The target is large ribosomal subunit protein bL21 from the PVC group, possibly just one domain of it.

Target sequence: METYAIVTAGGRQFRVTTGMVLDVDRLAEKPGKKVTLGPVLAGRGKGGFEVGRPELKGAKVMAEVVGPVRGKKVISYKFKRRKGYHRKIGHRQDLTRLKITEIKLNGA

Starting nanobody, numbered sequentially like the target: QVQLQESGGGLVQPGGSLRLSCAASGDISSILAIGWYRQSPGKQRELVATIFKIGVTEHVYSVKGRFTISRENAKNAWYLQMNSLKPEDTGVYYCHALIRGYGHSWGQGTQVTVSS

Folding the sequences together gives this model.
Amino acid sequence: METYAIVTAGGRQFRVTTGMVLDVDRLAEKPGKKVTLGPVLAGRGKGGFEVGRPELKGAKVMAEVVGPVRGKKVISYKFKRRKGYHRKIGHRQDLTRLKITEIKLNGA
Amino acid sequence: QVQLQESGGGLVQPGGSLRLSCAASGDISSILAIGWYRQSPGKQRELVATIFKIGVTEHVYSVKGRFTISRENAKNAWYLQMNSLKPEDTGVYYCHALIRGYGHSWGQGTQVTVSS
Repeated sequence: METYAIVTAGGRQFRVTTGMVLDVDRLAEKPGKKVTLGPVLAGRGKGGFEVGRPELKGAKVMAEVVGPVRGKKVISYKFKRRKGYHRKIGHRQDLTRLKITEIKLNGA
Repeated sequence: QVQLQESGGGLVQPGGSLRLSCAASGDISSILAIGWYRQSPGKQRELVATIFKIGVTEHVYSVKGRFTISRENAKNAWYLQMNSLKPEDTGVYYCHALIRGYGHSWGQGTQVTVSS
């Protein structure tokens, strides 16, 4: 069974399945809090594939906040060179790590 | 705002092939997904295939294995390759864009007729 959903979070799309871990743009919620991702654009469940217009109404993707994480490094190339280390200067995204706990697709 | 223009429809014999094109203009970066829908005479518009910005594709059961949705980033164009066409595939085919911010856009449609 390959239940999945296409969701947006922080301006990006993710293909998610239950139990998956993903990093999104920072959220205010503390570790352990439950959050709902969205909008859900589409999903595949027992009834097949459905796509929203523009969102898949009634669908929910729920996640638990794992905690803050360091974002993708936008200057990672400068840090790993040989001796002569530069200062760690640059732009870093603050992200929130989530664990997908449940995908409910529209049954109505 | 996104505008969509379909092309490539026409009359074809059963078993034949057609390739539909959807060209987009305007705020292309706002497109989250492109879909092909079709409307047969006397029926409601139904989904045929979808391709998402992240590259995930899906096709409805009735066309899986026969139709393939794809895109060409350099031309801001999307395609529906339709092989092994059947009379049941006859209808007006519409390109649809799902737009960031809960909007959407439709093309005007292109007629596909599969007739012996």

All structures and binding changes here are computational predictions, not experimental observations.

## Design 1: position 32

The binder's Leu32, in CDR1, rests against target Leu41 and forms a backbone hydrogen bond with Gln13. What happens with valine in place of Leu32?

Result: Predicted binding is weaker than for the starting design, which remains the incumbent. The model cannot place the variant reliably. Valine may be too short to reach Leu41.

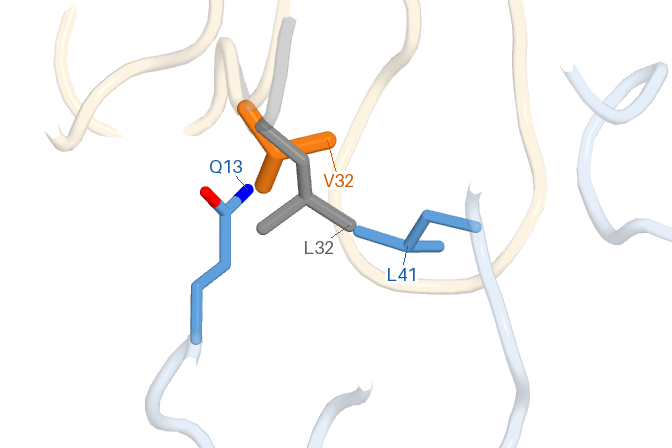
Valine in place of Leu32 near target Gln13 and Leu41, with the old side chain gray, the new one orange and target residues blue. Throughout, dashed lines are the polar contacts of just the one model drawn; the text goes by what most predictions agree on, which may be fewer bonds.

## Design 2: position 58

In CDR2, Glu58 forms a salt bridge with target Arg44, hydrogen-bonds to Tyr4, and lies against Tyr4 and Phe49. How does methionine in place of Glu58 fare?

Result: It comes out behind in the prediction, with an uncertain binding geometry. Methionine offers nonpolar surface but presumably cannot replace the carboxylate's polar bonds.

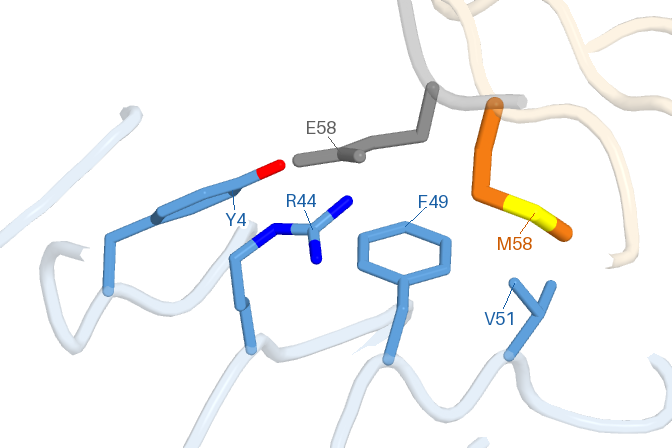
Methionine in place of Glu58, with target Tyr4, Arg44, Phe49 and Val51.

## Design 3: position 103

Gly103 in CDR3 only grazes target Pro54. What does serine in place of Gly103 do?

Result: The edit is predicted to be tolerated, without displacing the incumbent. Serine finds no lasting partner, which suggests a peripheral position. Binder Leu32 and Leu47 lose contact with target Leu41 and Phe49, respectively, at no evident cost.

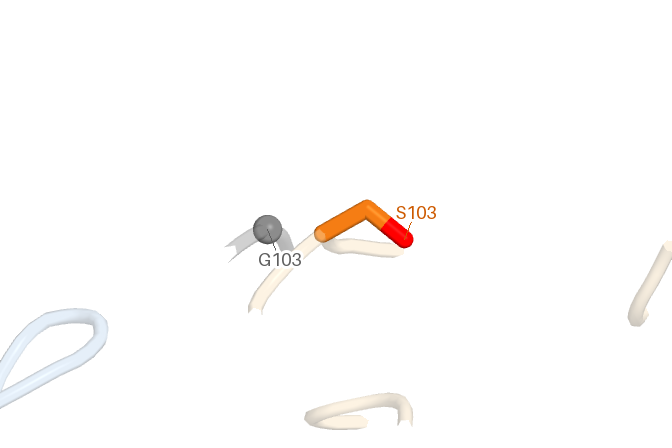
Serine in place of Gly103, with no target residue close enough to draw.

## Design 4: position 54

CDR2's Ile54 sits against the target strand formed by Gln13, Phe14 and Arg15. Does histidine in place of Ile54 suit that surface?

Result: This design is inferior by the score, and its placement is unreliable. A polar ring probably fits the strand less well than a branched aliphatic group.

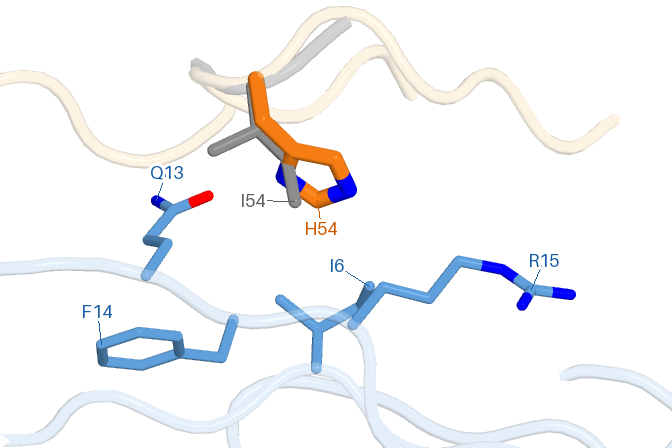
Histidine in place of Ile54, laid onto the earlier design's pose, with target Ile6, Gln13, Phe14 and Arg15.

## Design 5: position 102

Tyr102 in CDR3 leans on target Pro54. What follows from phenylalanine in place of Tyr102?

Result: Predicted binding is essentially unchanged, so the incumbent stays. Phenylalanine keeps the Pro54 contact, implying that the hydroxyl contributes little.

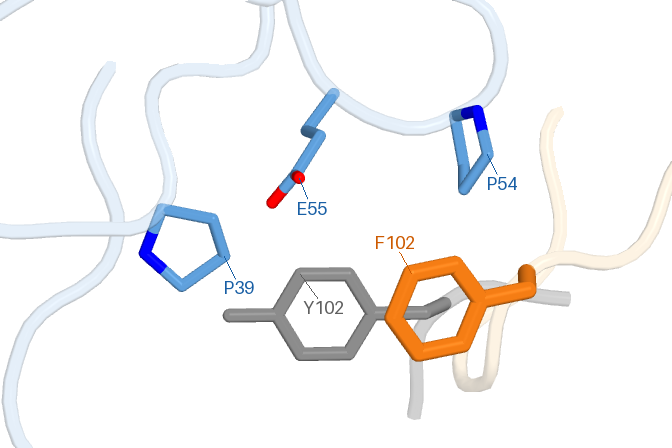
Phenylalanine in place of Tyr102, with target Pro39, Pro54 and Glu55.

## Design 6: position 103

The binder's Gly103 makes only glancing contact with target Pro54. What about leucine in place of Gly103?

Result: The edit is predicted to be damaging, and no dependable pose emerges. Since serine is tolerated, leucine's bulk may disturb the loop, though the contacts do not show this.

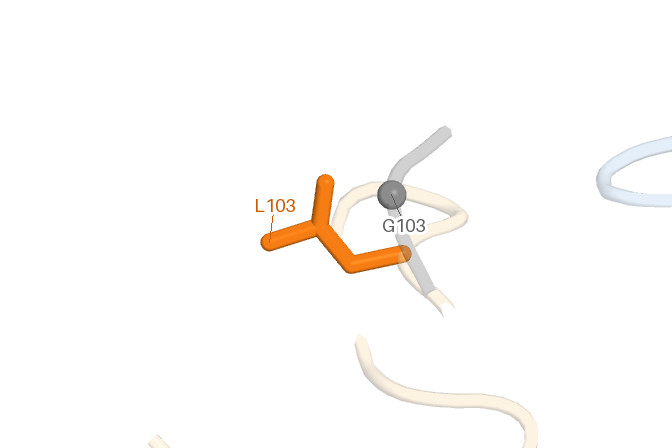
Leucine in place of Gly103, with no target residue near enough to appear.

## Design 7: positions 52 and 103

Phe52 in CDR2 covers target Ile6, Ala42 and Phe49, while Gly103 brushes Pro54. What is the effect of alanine in place of Phe52 together with serine in place of Gly103?

Result: The pair comes out behind in the prediction, without a settled pose. Serine alone is neutral, so suspicion falls on alanine, which would leave the hydrophobic patch uncovered.

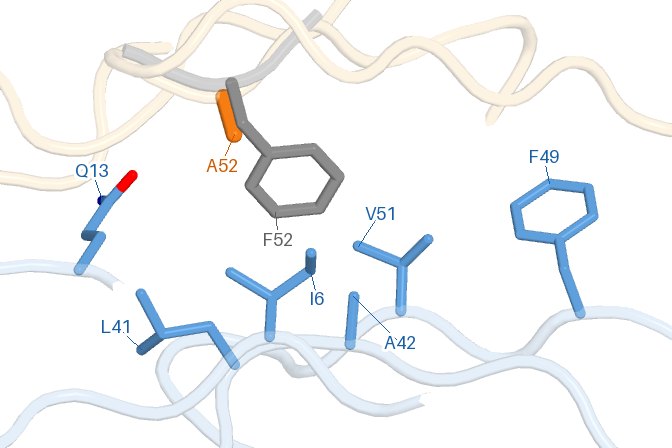
Alanine in place of Phe52, with target Ile6, Gln13, Leu41, Ala42, Phe49 and Val51.

## Design 8: position 104

His104 in CDR3 has no consistent contact with the target. Does glutamine in place of His104 make a difference?

Result: This design is superior by the score and becomes the incumbent. Gln104 lies against target Arg53, and binder Lys64 is no longer close to the like-charged target Arg44. A flexible, neutral amide may suit the arginine-bearing loop, and reduced repulsion could also help.

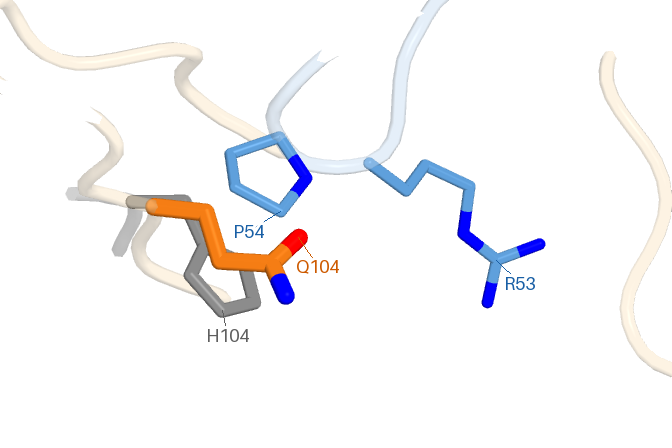
Glutamine in place of His104, with target Arg53 and Pro54.

## Design 9: position 52

The incumbent's Phe52 contacts target Ile6, Ala42 and Phe49. How does methionine in place of Phe52 compare?

Result: Predicted binding is weaker. Methionine still reaches Ile6 and Ala42 but loses Phe49, suggesting that hydrophobicity without the ring's shape is not enough.

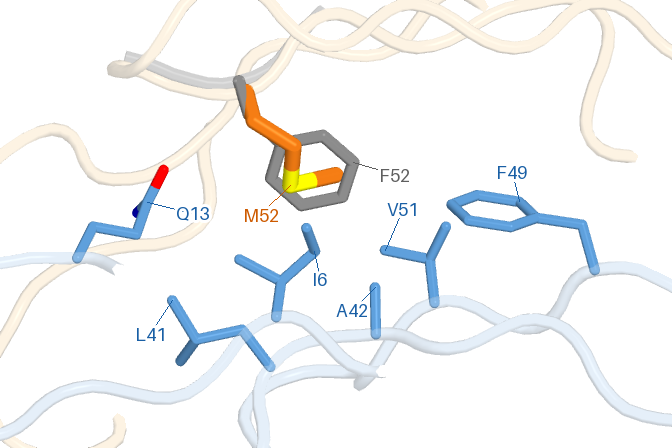
Methionine in place of Phe52, with target Ile6, Gln13, Leu41, Ala42, Phe49 and Val51.

## Design 10: position 52

Can histidine in place of Phe52 serve the same target patch of Ile6, Ala42 and Phe49?

Result: It comes out far behind in the prediction, and the model is unsure where the binder sits. Histidine is aromatic, but probably too small and polar for these nonpolar neighbours.

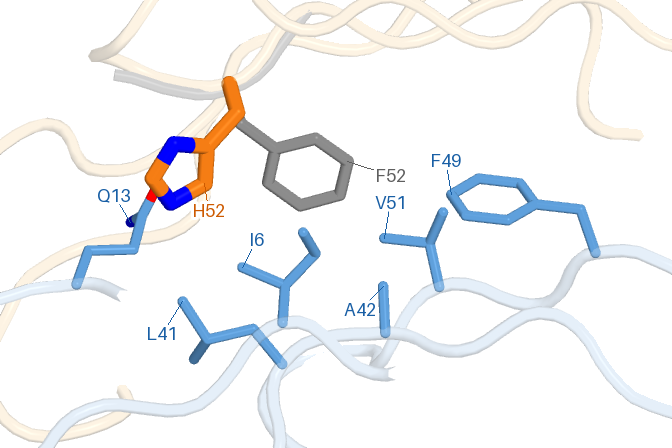
Histidine in place of Phe52, laid onto the earlier design's pose, with target Ile6, Gln13, Leu41, Ala42, Phe49 and Val51.

## Design 11: position 52

What does tryptophan in place of Phe52 bring to that contact with target Ile6, Ala42 and Phe49?

Result: The edit is predicted to be severely damaging, leaving no trustworthy pose. The double ring may be too large for a space that fits phenylalanine.

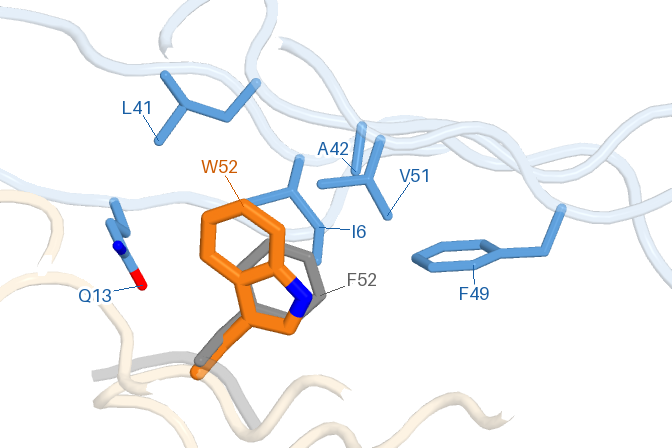
Tryptophan in place of Phe52, with target Ile6, Gln13, Leu41, Ala42, Phe49 and Val51.

## Design 12: positions 32 and 56

Binder Leu32 meets target Leu41 and Gln13, and CDR2's Val56 rests on Ile6 and Arg15. What happens with valine in place of Leu32 and asparagine in place of Val56?

Result: Predicted binding is much weaker, and the pose is in doubt. Valine at 32 is already unfavorable in Design 1. Asparagine may add a penalty beside nonpolar Ile6, but its share is unknown.

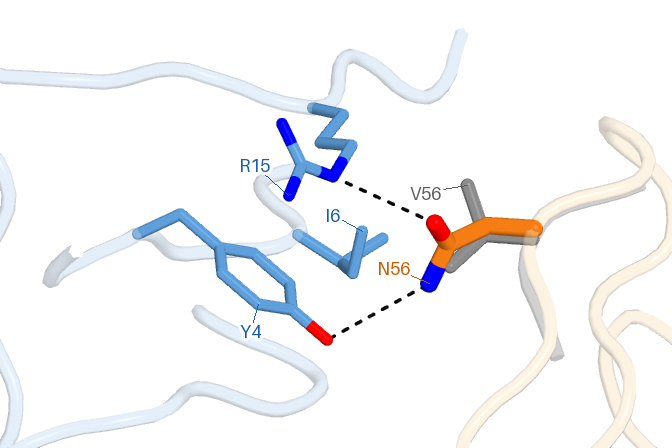
Asparagine in place of Val56, with target Tyr4, Ile6 and Arg15.

## Design 13: positions 54 and 58

The incumbent's Ile54 lies along target Gln13 to Arg15, with a backbone hydrogen bond to Gln13. Its Glu58 engages Tyr4, Arg44 and Phe49. How do tyrosine in place of Ile54 and tyrosine in place of Glu58 fare together?

Result: The design is far inferior by the score and cannot be positioned with confidence. Crowding and the loss of the acidic group are both plausible causes, and the edits cannot be separated.

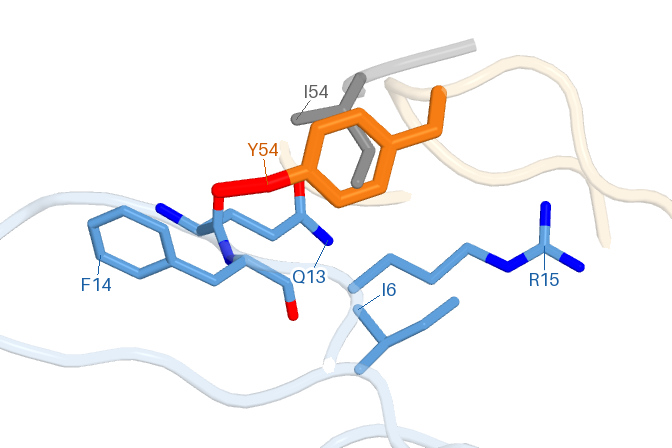
Tyrosine in place of Ile54, with target Ile6, Gln13, Phe14 and Arg15.

## Design 14: position 58

Binder Glu58 bonds with target Tyr4 and Arg44 and touches Phe49. What does glutamine in place of Glu58 change?

Result: The prediction puts it far behind, with no reliable arrangement of the complex. Glutamine has nearly the same shape and can hydrogen-bond, so the missing negative charge is the likely cause.

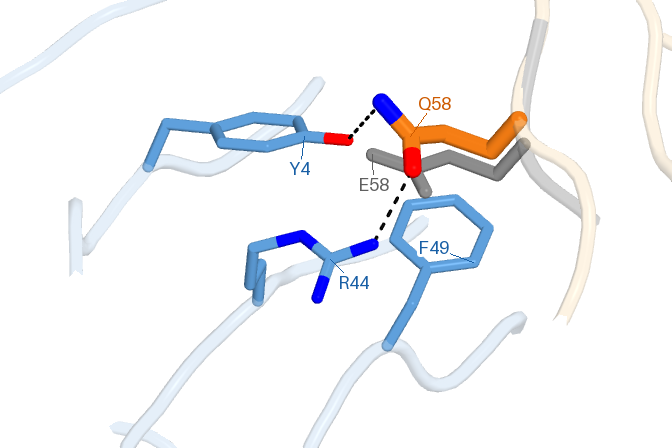
Glutamine in place of Glu58, with target Tyr4, Arg44 and Phe49.

## Design 15: positions 53 and 102

In the incumbent, CDR2's Lys53 forms a backbone hydrogen bond with target Gln13, and Tyr102 touches Pro39 and Glu55. What comes of glutamate in place of Lys53 plus methionine in place of Tyr102?

Result: The combination is predicted to be advantageous, and both edits enter the new incumbent. Met102 keeps the Pro39 and Glu55 contacts, while Glu53 only skims Gln13. These contacts do not explain the gain, and neither edit can be credited alone.

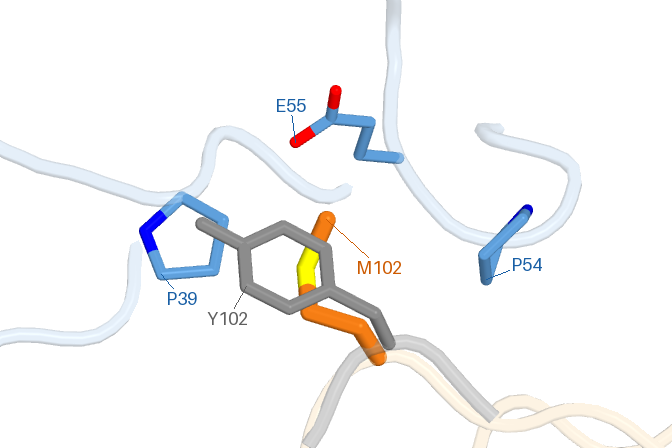
Methionine in place of Tyr102, with target Pro39, Pro54 and Glu55.

## Design 16: position 52

Binder Phe52 now touches target Gln13 as well as Ile6, Ala42 and Phe49. How does asparagine in place of Phe52 perform?

Result: It is greatly inferior by the score, with an ill-defined pose. A small polar amide probably cannot cover this mostly hydrophobic surface.

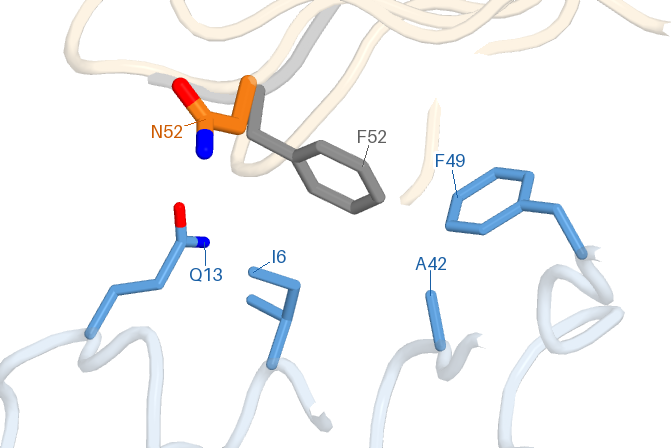
Asparagine in place of Phe52, laid onto the earlier design's pose, with target Ile6, Gln13, Ala42 and Phe49.

## Design 17: position 58

The binder's Glu58 still pairs with target Arg44 beside Tyr4 and Phe49. What is the effect of arginine in place of Glu58?

Result: Predicted binding is far weaker, and the model finds no convincing placement. Like the other replacements here, arginine removes the negative charge, and it may also repel Arg44.

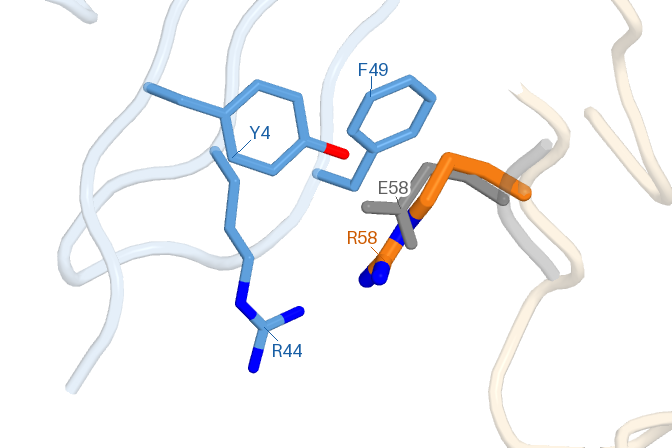
Arginine in place of Glu58, with target Tyr4, Arg44 and Phe49.

## Design 18: position 98

Leu98 in CDR3 sits against target Pro54. What happens with lysine in place of Leu98?

Result: The design comes out far ahead in the prediction and becomes the incumbent. Lys98 contacts target Leu41, Gly52 and Pro54 and hydrogen-bonds to the Gly52 backbone. Its long chain likely preserves nonpolar contact while its amine adds a polar anchor. Elsewhere, binder Thr50 shifts from target Val51 to Phe49, binder Phe52 reaches Leu41, and binder Glu53 gains a hydrogen bond to Gln13.

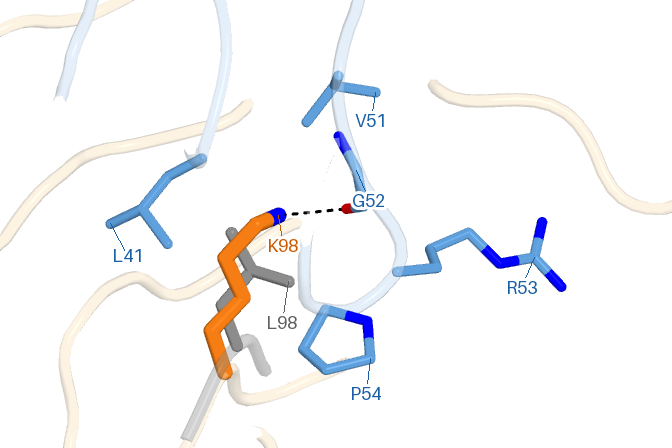
Lysine in place of Leu98, with target Leu41, Val51, Gly52, Arg53 and Pro54.

## What the target asks of a binder

Design 18 is the best overall, carrying Glu53, Lys98, Met102 and Gln104. It is far superior to the start by the score, and its interface is predicted with confidence.

Final sequence: QVQLQESGGGLVQPGGSLRLSCAASGDISSILAIGWYRQSPGKQRELVATIFEIGVTEHVYSVKGRFTISRENAKNAWYLQMNSLKPEDTGVYYCHAKIRGMGQSWGQGTQVTVSS

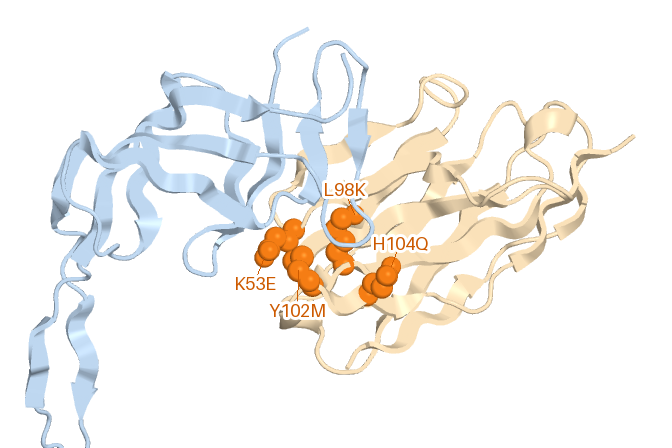
The final complex, with the target pale blue, the binder pale orange and the side chains that differ from the start as orange spheres.

On the target's strands, the predictions favor phenylalanine at binder position 52, covering Ile6, Leu41, Ala42 and Phe49, and glutamate at 58, pairing with Arg44 and Tyr4. They also favor keeping the binder's aliphatic Leu32 against target Leu41 and Ile54 along Gln13 to Arg15. Binder Val56 sits beside target Ile6, though it is never changed alone.

At the target loop from Gly52 to Glu55, the predictions favor lysine at binder position 98 to bond with the backbone and glutamine at 104. Position 102 accepts phenylalanine, and methionine there is favored in combination with Glu53.

The changes they disfavor in the binder are smaller, larger or more polar side chains at 52, loss of the negative charge at 58, shortening at 32, a polar ring at 54 and bulk at 103.